The target is the archaeal NusA-like transcription termination signal-binding factor, or possibly one domain of it.

Target sequence: MIRKLVFQDIQYINLFERVTRARPSDCFTYGIFLIFIVQEDQLSRAIGQHGVNAKKLSAVLNRRVKVISYNGNEVEFIHSIISPVRVKEVKVENGVVSIRAGPQSKALIIGKNSSRLKELKNILERYFKIDMIRVM

Starting minibinder: DITAAQAEEFIRKIEADAKGLRDLTGGDELEELKAMYELIAEGAENLADTPVEEWDEDQRAAFRAFPAYFDENQPEVERLLQ

Modelled complex:
Amino acid sequence: MIRKLVFQDIQYINLFERVTRARPSDCFTYGIFLIFIVQEDQLSRAIGQHGVNAKKLSAVLNRRVKVISYNGNEVEFIHSIISPVRVKEVKVENGVVSIRAGPQSKALIIGKNSSRLKELKNILERYFKIDMIRVM
Amino acid sequence: DITAAQAEEFIRKIEADAKGLRDLTGGDELEELKAMYELIAEGAENLADTPVEEWDEDQRAAFRAFPAYFDENQPEVERLLQ
């Protein structure tokens, strides 16, 4: 199924474009963040000098806004989504994402009833083939 | 060992600091700090939905790790919130 867009997502995308003059290709919730995906060549414009656009969006939306891009590097993309949570290692091999993390980071990445982990998997499936995520 | 009173006290402290930090403006390091305090407060609340006496060893290890970030950053947070 093509990704389900709700009216709220359309409003977020339109506001983002109005503030930044860049149109995101995607918008999704990840934990406390509202994440916008833009093309790599528009990332600097979207964020603005000293992050001014991201800060303005966060204030207007009353949400933590993160602006990222996907350039084909799965490991970098995963790090950008889970930031500021730091992990020891991320590997992507044969459809399996393996994340090695200490106890704090592991709890934050998995979330209540694996809800954060499910959010992460749903996001990654839009960009590359993934069968499972293991946090160890 | 971890008691329910200790867990509840930590949650109150970090939630108060996360709230106090929320309106501050600054560079990327401050935004990361604000986000981590909110994330850890959420994570600690999620663990506390289970009575401490019923925690398994993974849950105990996770909660022991939460204060380390808090303690490491408390001097800067106290300065910012003064």
């Amino acid at each position: 199924m093509i990704r389900k867009l709700v009216f709220q997502d359309i409003q977020y995308i339109n506001l983002f474009e109005r503030v930044t003059r860049a149109r995101p290709s995607d918008c999704f919730t990840y934990g406390i963040f509202l994440i916008f995906i833009v093309q790599e060549d528009q990332l600097s414009r979207a964020i603005g000098q000293h992050g001014v656009n991201a800060k303005k969006l966060s204030a207007v939306l009353n949400r933590r806004v993160k602006v990222i891009s996907y350039n084909g590097n799965e490991v970098e993309f995963i790090h950008s989504i889970i930031s500021p949570v730091r992990v020891k290692e991320v590997k992507v091999e044969n459809g399996v994402v393996s994340i090695r993390a200490g106890p704090q980071s592991k709890a934050l990445i998995i979330g209540k009833n694996s809800s954060r982990l499910k959010e992460l998997k749903n996001i990654l499936e839009r960009y590359f083939k993934i069968d499972m995520i293991r946090v160890m | 060992d971890i008691t329910a009173a200790q867990a509840e006290e930590f949650i109150r402290k970090i939630e108060a600091d996360a709230k106090g930090l929320r309106d501050l403006t600054g560079g990327d390091e401050l935004e990361e700090l604000k986000a981590m305090y909110e994330l850890i407060a959420e994570g600690a609340e999620n663990l506390a939905d289970t009575p401490v006496e019923e925690w398994d060893e993974d849950q105990r290890a996770a909660f022991r790790a939460f204060p380390a970030y808090f303690d490491e950053n408390q001097p800067e947070v106290e300065r910012l919130l003064q």

All structures and binding changes here are computed predictions, not measurements.

Design 1 is E31D+K34L+N46D+A62N. In the starting binder, E31 forms a salt bridge with the target's R64, and K34 puts a like charge near that arginine. N46 rests against target K112, while A62 grazes target P103 and A107. The predicted consequence is greatly weakened binding. No reliable bound arrangement emerges, and the start remains the parent. The shorter D31 may fail to reach R64, outweighing any relief from removing the lysine, though the four replacements cannot be separated.

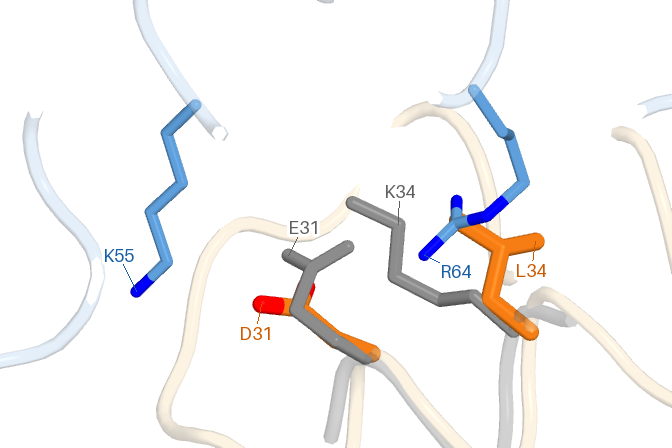
E31D and K34L near target K55 and R64, with old side chains in gray, new ones in orange and target residues in blue. Dashes in these pictures mark polar contacts in a single prediction; some don't hold up in repeat predictions, and the text doesn't count them.

Design 2 is A5E+A7V+I11T+D17Y, all in helix 1 at positions without steady target contact. With these in place, the binder is predicted to outperform the parent. The new residues make no steady contact either, and binder I40 loosens against target Q104, so the contacts do not explain the gain. This design becomes the parent.

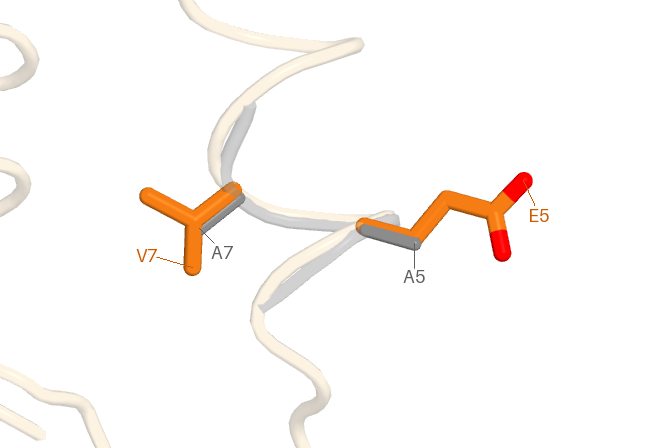
A5E and A7V, with no target residue close enough to draw.

Design 3 is E31Q+A35H+I40T+Y69K. E31 pairs with target R64, A35 nestles against target R64 and P84, and I40 and Y69 brush target Q104, with I40 also near L108. Relative to the parent, the modelled interaction is much weaker. The complex is too uncertain to assign contacts. Glutamine cannot form the salt bridge, and histidine may crowd a space that suits a methyl group.

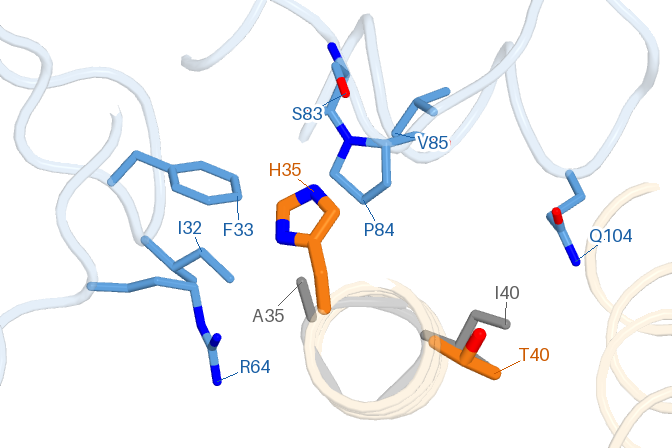
A35H and I40T overlaid on the parent's pose, near target I32, F33, R64, P84 and Q104.

Design 4 is E31G+E32P+L39K+E42F. The binder's E31, E32 and E42 pair with target R64, R86 and R116 respectively. E32 also lies against target P84, and L39 sits among target I32, P84 and L108. The computed consequence is a large loss of binding, with no dependable pose. Three salt-bridge partners disappear, a charge enters a hydrophobic patch, and glycine beside proline probably destabilizes helix 2. Any of these could be enough.

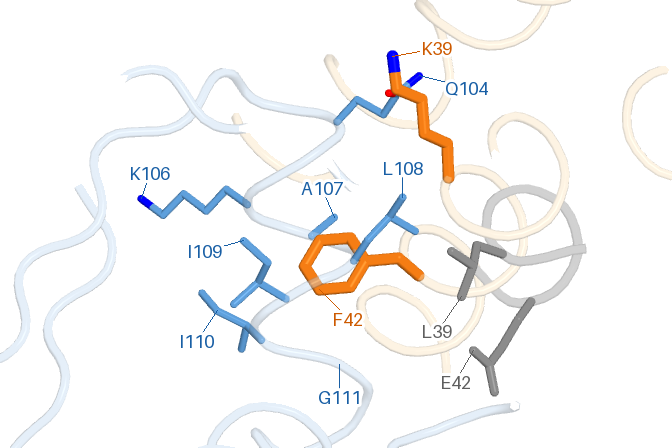
L39K and E42F overlaid on the parent's pose, near target Q104, K106, A107 and L108.

Design 5 is E32L+E42Y+A61L+A65L. The two glutamates bridge to target R86 and R116, while A61 and A65 in helix 3 lie against target P103 and Q104. With these replacements, the binder is expected to fall far short of the parent. It finds no convincing placement. Besides the lost charge pairs, leucines may hold helix 3 away from a surface that alanines let it approach closely.

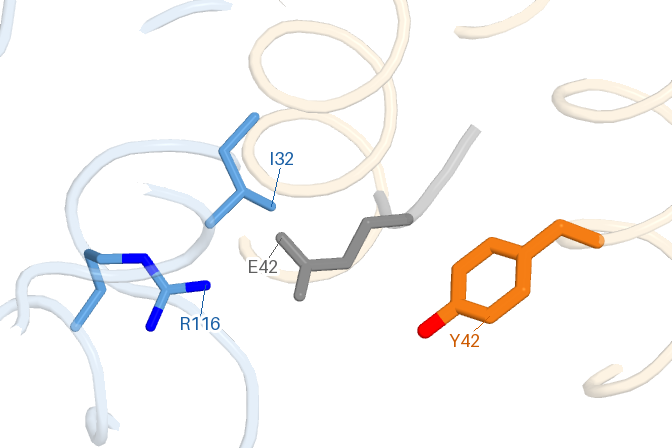
E42Y overlaid on the parent's pose, beside target I32 and R116.

Design 6 is I40L+E42D+F66H+Y69S. F66 lies against target Q104 and L108, I40 skims both, Y69 skims Q104, and E42 pairs with target R116. Relative to the parent, the predicted interaction is far weaker. Yet the contacts look plausible: D42 keeps the bridge and meets target I32, L40 and H66 press against Q104, and H66 and S69 hydrogen-bond to it. Binder L39 also reaches target F33. Position 66, however, loses L108, which suggests that exposed hydrogen bonds are a poor trade for hydrophobic packing here.

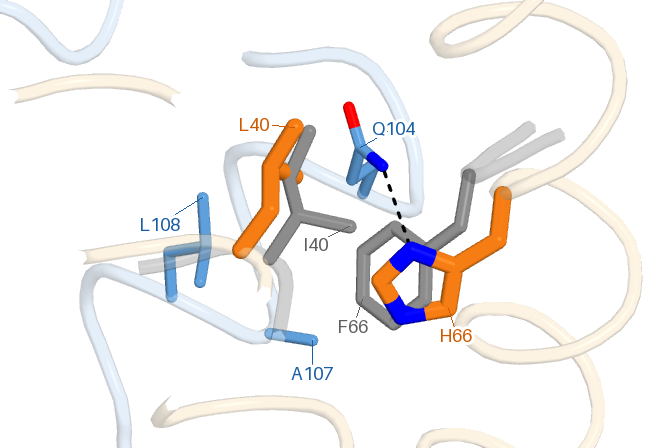
F66H and I40L beside target Q104, A107 and L108.

Design 7 is Q6T+Y17D+D23T+R60K. The first three positions are in helix 1 and the fourth in helix 3, and none holds a steady target contact. The predicted consequence is weakened binding. The new residues also stay clear of the target, leaving no direct explanation. Y17D reverses one replacement from design 2, so the tyrosine may be useful, but it is not tested alone.

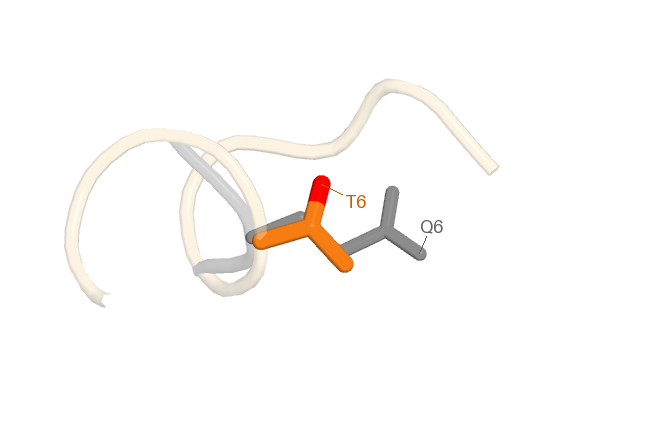
Q6T with the parent overlaid on the new pose, and no target residue close enough to draw.

Design 8 is K13R+Y17D+D23P+Q74L, again at positions lacking steady contact with the target. With these in place, the modelled binder underperforms the parent by a wide margin. None of the four gains a contact, and binder A35 loses its packing against target P84. Proline may distort helix 1 and shift the binding face indirectly. The loss of Y17, shared with design 7, could also contribute.

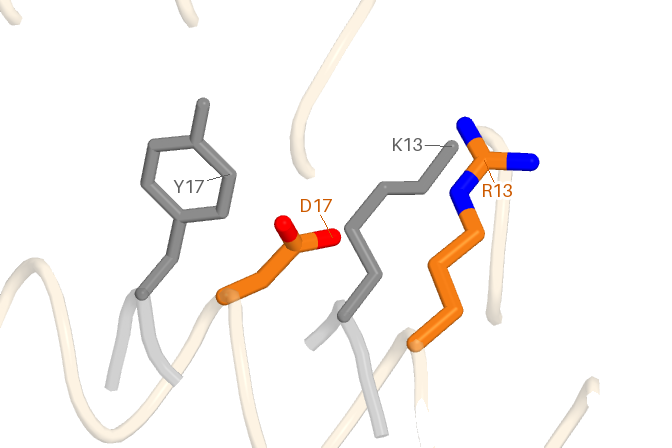
K13R and Y17D, with no target residue near enough to show.

Design 9 is E38K+I40F+D49Y+Y69H. E38 and D49 form salt bridges with target R64 and K112, while I40 and Y69 sit at the edge of target Q104. Relative to the parent, the interaction is predicted to be much weaker, and the binder's position is unresolved. K38 would face an arginine with a like charge, and Y49 cannot neutralize the lysine, so poorer charge matching is a likely cause.

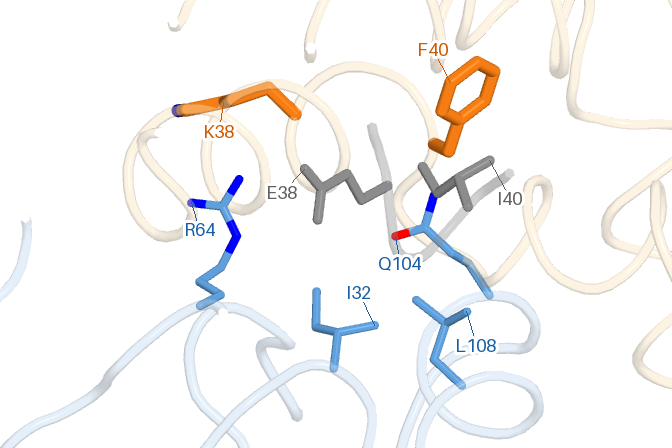
I40F and E38K overlaid on the parent's pose, near target I32, R64, Q104 and L108.

Design 10 is E31Y+E32K+L39Y+D58L. The parent's E31, E32 and D58 pair with target R64, R86 and K106, and L39 fills the patch formed by target I32, P84 and L108. The expected consequence is severely weakened binding, without a trustworthy complex. Removing three acids and adding a lysine probably suits this basic surface badly, and tyrosine may be too bulky for the leucine's place.

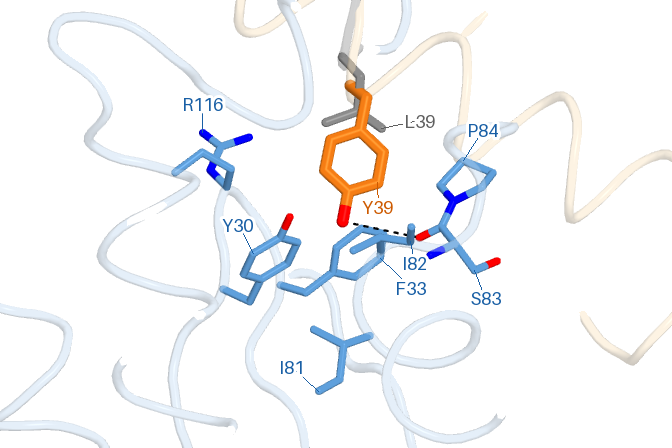
L39Y among target Y30, F33, I82, P84 and R116.

Design 11 is E31W+E32D+A62S+A65V. E31 bridges to target R64, and E32 bridges to target R86 while resting on P84. A62 lightly meets target P103 and A107, and A65 sits against target Q104. With these replacements, the binder is predicted to do far worse than the parent. No clear binding mode appears. Tryptophan removes a charge pair, aspartate shortens the reach of another, and branched valine may fit poorly in the close approach of helix 3.

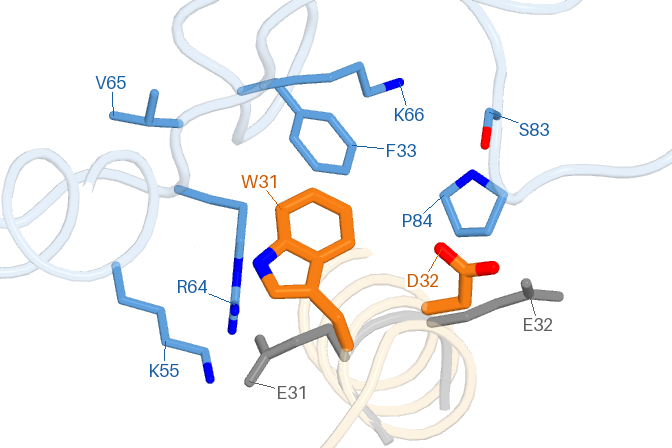
E31W and E32D near target F33, K55, R64 and P84.

Design 12 is E32D+L39F+A61E+Y69N. E32 and L39 share target P84, with E32 also bridging to R86 and L39 reaching the target's I32 and L108. A61 contacts target P103, and Y69 grazes target Q104. Relative to the parent, the computed interaction is far weaker, and the docking is uncertain. D32 keeps its charge and F39 stays hydrophobic, so length and shape may matter too. Alternatively, glutamate may be unwelcome against P103.

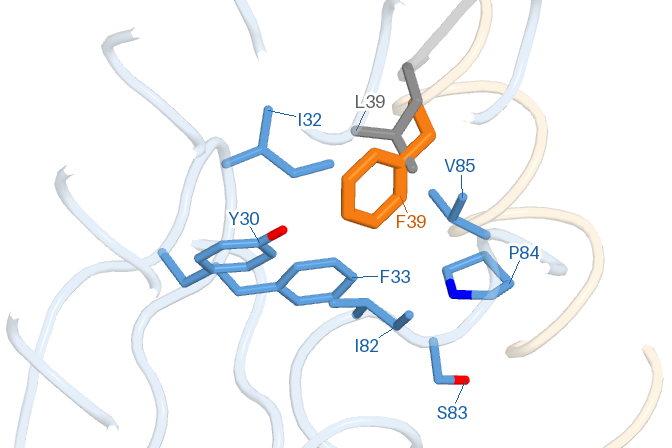
L39F among target Y30, I32, F33, P84 and V85.

Design 13 is A35I+I40M+D58H+F66V. A35 lies against target R64 and P84, and D58 pairs with target K106. F66 covers target Q104 and L108, which I40 only brushes. The predicted consequence is a steep drop in binding, with no settled pose. Isoleucine may overfill position 35 while valine underfills position 66, and histidine gives up the negative charge facing K106.

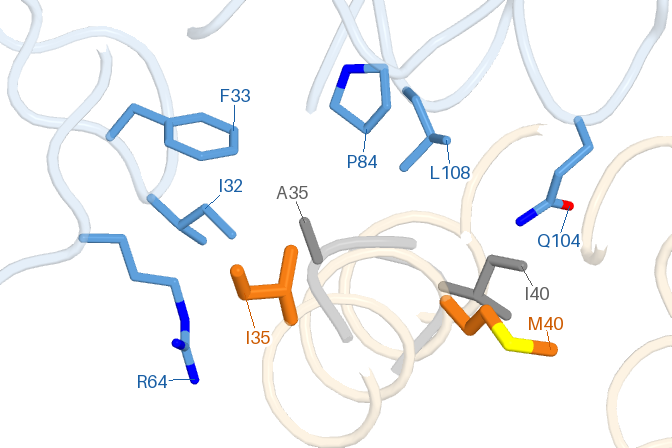
A35I and I40M near target I32, F33, R64, P84, Q104 and L108.

Design 14 is E15R+E31W+A35I+M36E. E15 has no steady target contact, E31 and A35 both meet target R64, and A35 and M36 lie on target P84, with M36 extending to V85. With these in place, the binder is expected to trail the parent badly. The model cannot place it reliably. W31 and I35 each recur from an earlier weakened design, and E36 adds a charge against nonpolar residues, probably at a cost in desolvation.

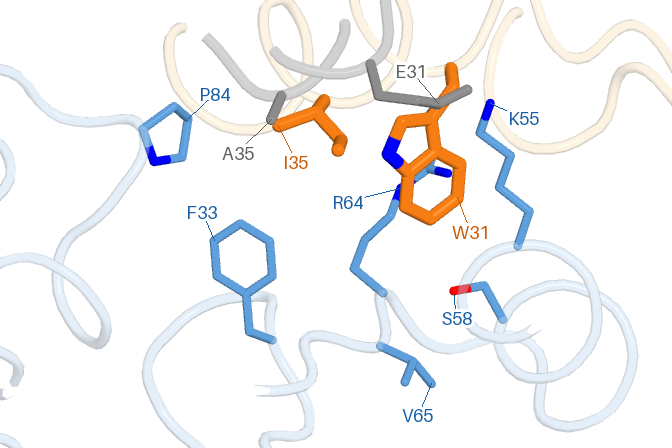
A35I and E31W near target F33, K55, R64 and P84.

Design 15 is E15K+D23K+Y37F+E72K. These positions span all three helices, and none steadily touches the target. Relative to the parent, the predicted interaction is stronger. The new side chains make no steady contact, so any benefit is presumably indirect, perhaps through the binder's own fold. Three acids become lysines, which suggests that overall negative charge matters less than acids placed opposite the target's basic residues. This design becomes the parent.

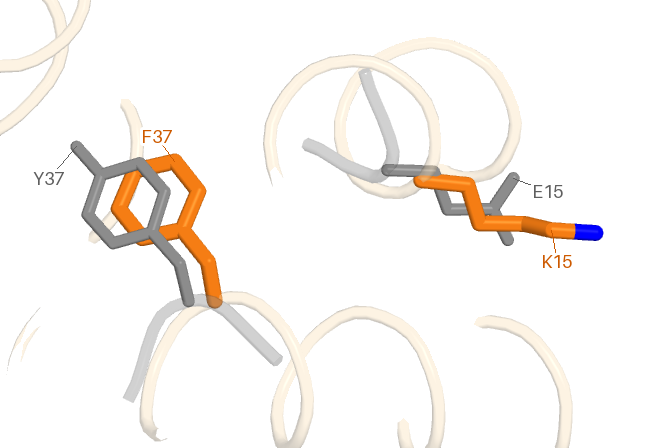
E15K and Y37F, with no target residue close enough to draw.

Design 16 is K34R+A35F+E38D+F66L. Target R64 is grazed by K34, contacted by A35 and salt-bridged by E38. A35 also meets target P84, and F66 now covers target Q104, A107 and L108. The modelled consequence is greatly weakened binding, and no credible pose remains. Phenylalanine is another bulky residue at position 35, D38 may fall short of R64, and leucine offers less surface than the ring it replaces.

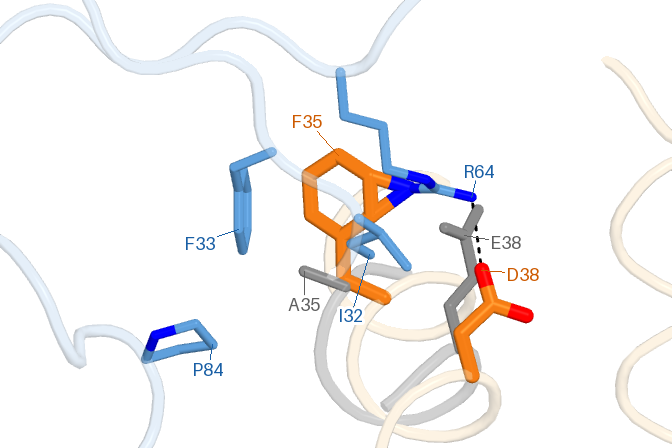
A35F and E38D near target I32, F33, R64 and P84.

Design 17 is D1H+E9D+T25D+P67V. D1 is at the N-terminus, E9 in helix 1, T25 in the loop before helix 2 and P67 in helix 3, all without steady target contact. With these in place, the binder is predicted to outperform the parent. D25 forms a new salt bridge with target K55, while the other three stay out of contact. That bridge is the most visible explanation, although removing a proline may also steady helix 3. This design becomes the parent.

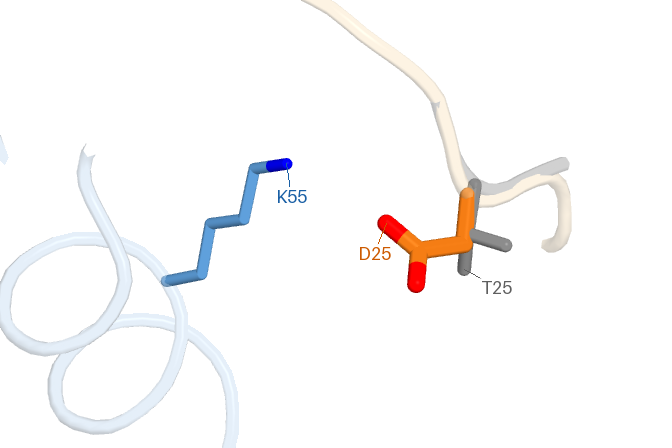
T25D beside target K55.

Design 18 is D25G+E31Q+G43S+F66Q. D25 and E31 pair with target K55 and R64, G43 skims target L108, and F66 lies across target Q104, A107 and L108. Relative to the parent, the predicted interaction is weaker. G25 loses contact, Q31 only grazes R64, Q66 only grazes Q104, and S43 brushes A107 and L108. Binder I40 settles against Q104, but A65 loses target P103. Two lost salt bridges and reduced aromatic packing probably account for the decline.

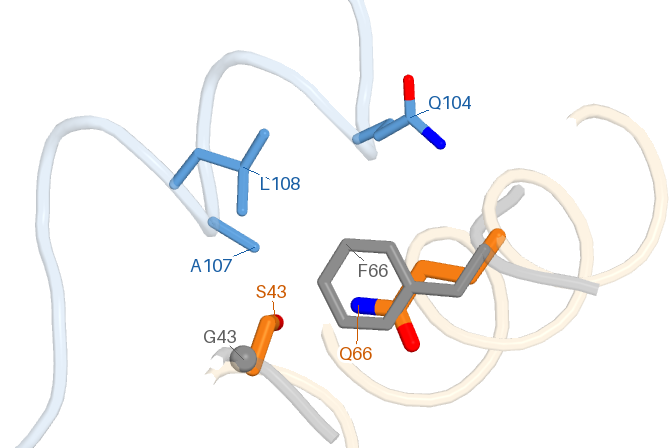
F66Q and G43S beside target Q104, A107 and L108.

The best design overall is design 17, which also carries the replacements of designs 2 and 15. Its modelled interface is confident, and its predicted binding is far better than that of the start.

Final sequence: HITAEQVEDFTRKIKAYAKGLRKLDGGDELEELKAMFELIAEGAENLADTPVEEWDEDQRAAFRAFVAYFDKNQPEVERLLQ

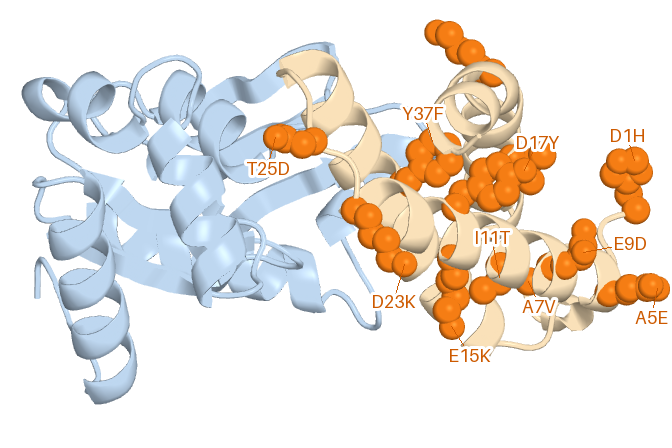
The whole final complex, with the target in pale blue, the binder in pale orange and side chains that differ from the start as orange spheres.

The predictions favor a binder that meets this target's basic residues with well-placed acids. Binder E31 and E38 pair with target R64, E32 with R86, E42 with R116, D49 with K112 and D58 with K106. D25 adds a bridge to target K55, which also hydrogen-bonds to the backbone of binder G26.

Among these charges, the favored packing is closely fitted and largely nonpolar. Binder M36 lies on target P84, L39 on the target's I32, P84 and L108, and aromatic F66 on its Q104, A107 and L108. Binder Y69 and N46 add contacts with target Q104 and K112. Small alanines suit position 35, against target R64 and P84, and positions 61 and 65, against target P103 and Q104.

The predictions disfavor removing, reversing or shortening the interface glutamates, enlarging those alanines, putting charged or aromatic residues at 39, and trading F66 for something smaller or polar. Because replacements come in groups, these are patterns rather than isolated effects. Every predicted gain leaves the existing contact residues intact and changes positions outside them, although such changes can also lose ground, as in the design with a proline in helix 1.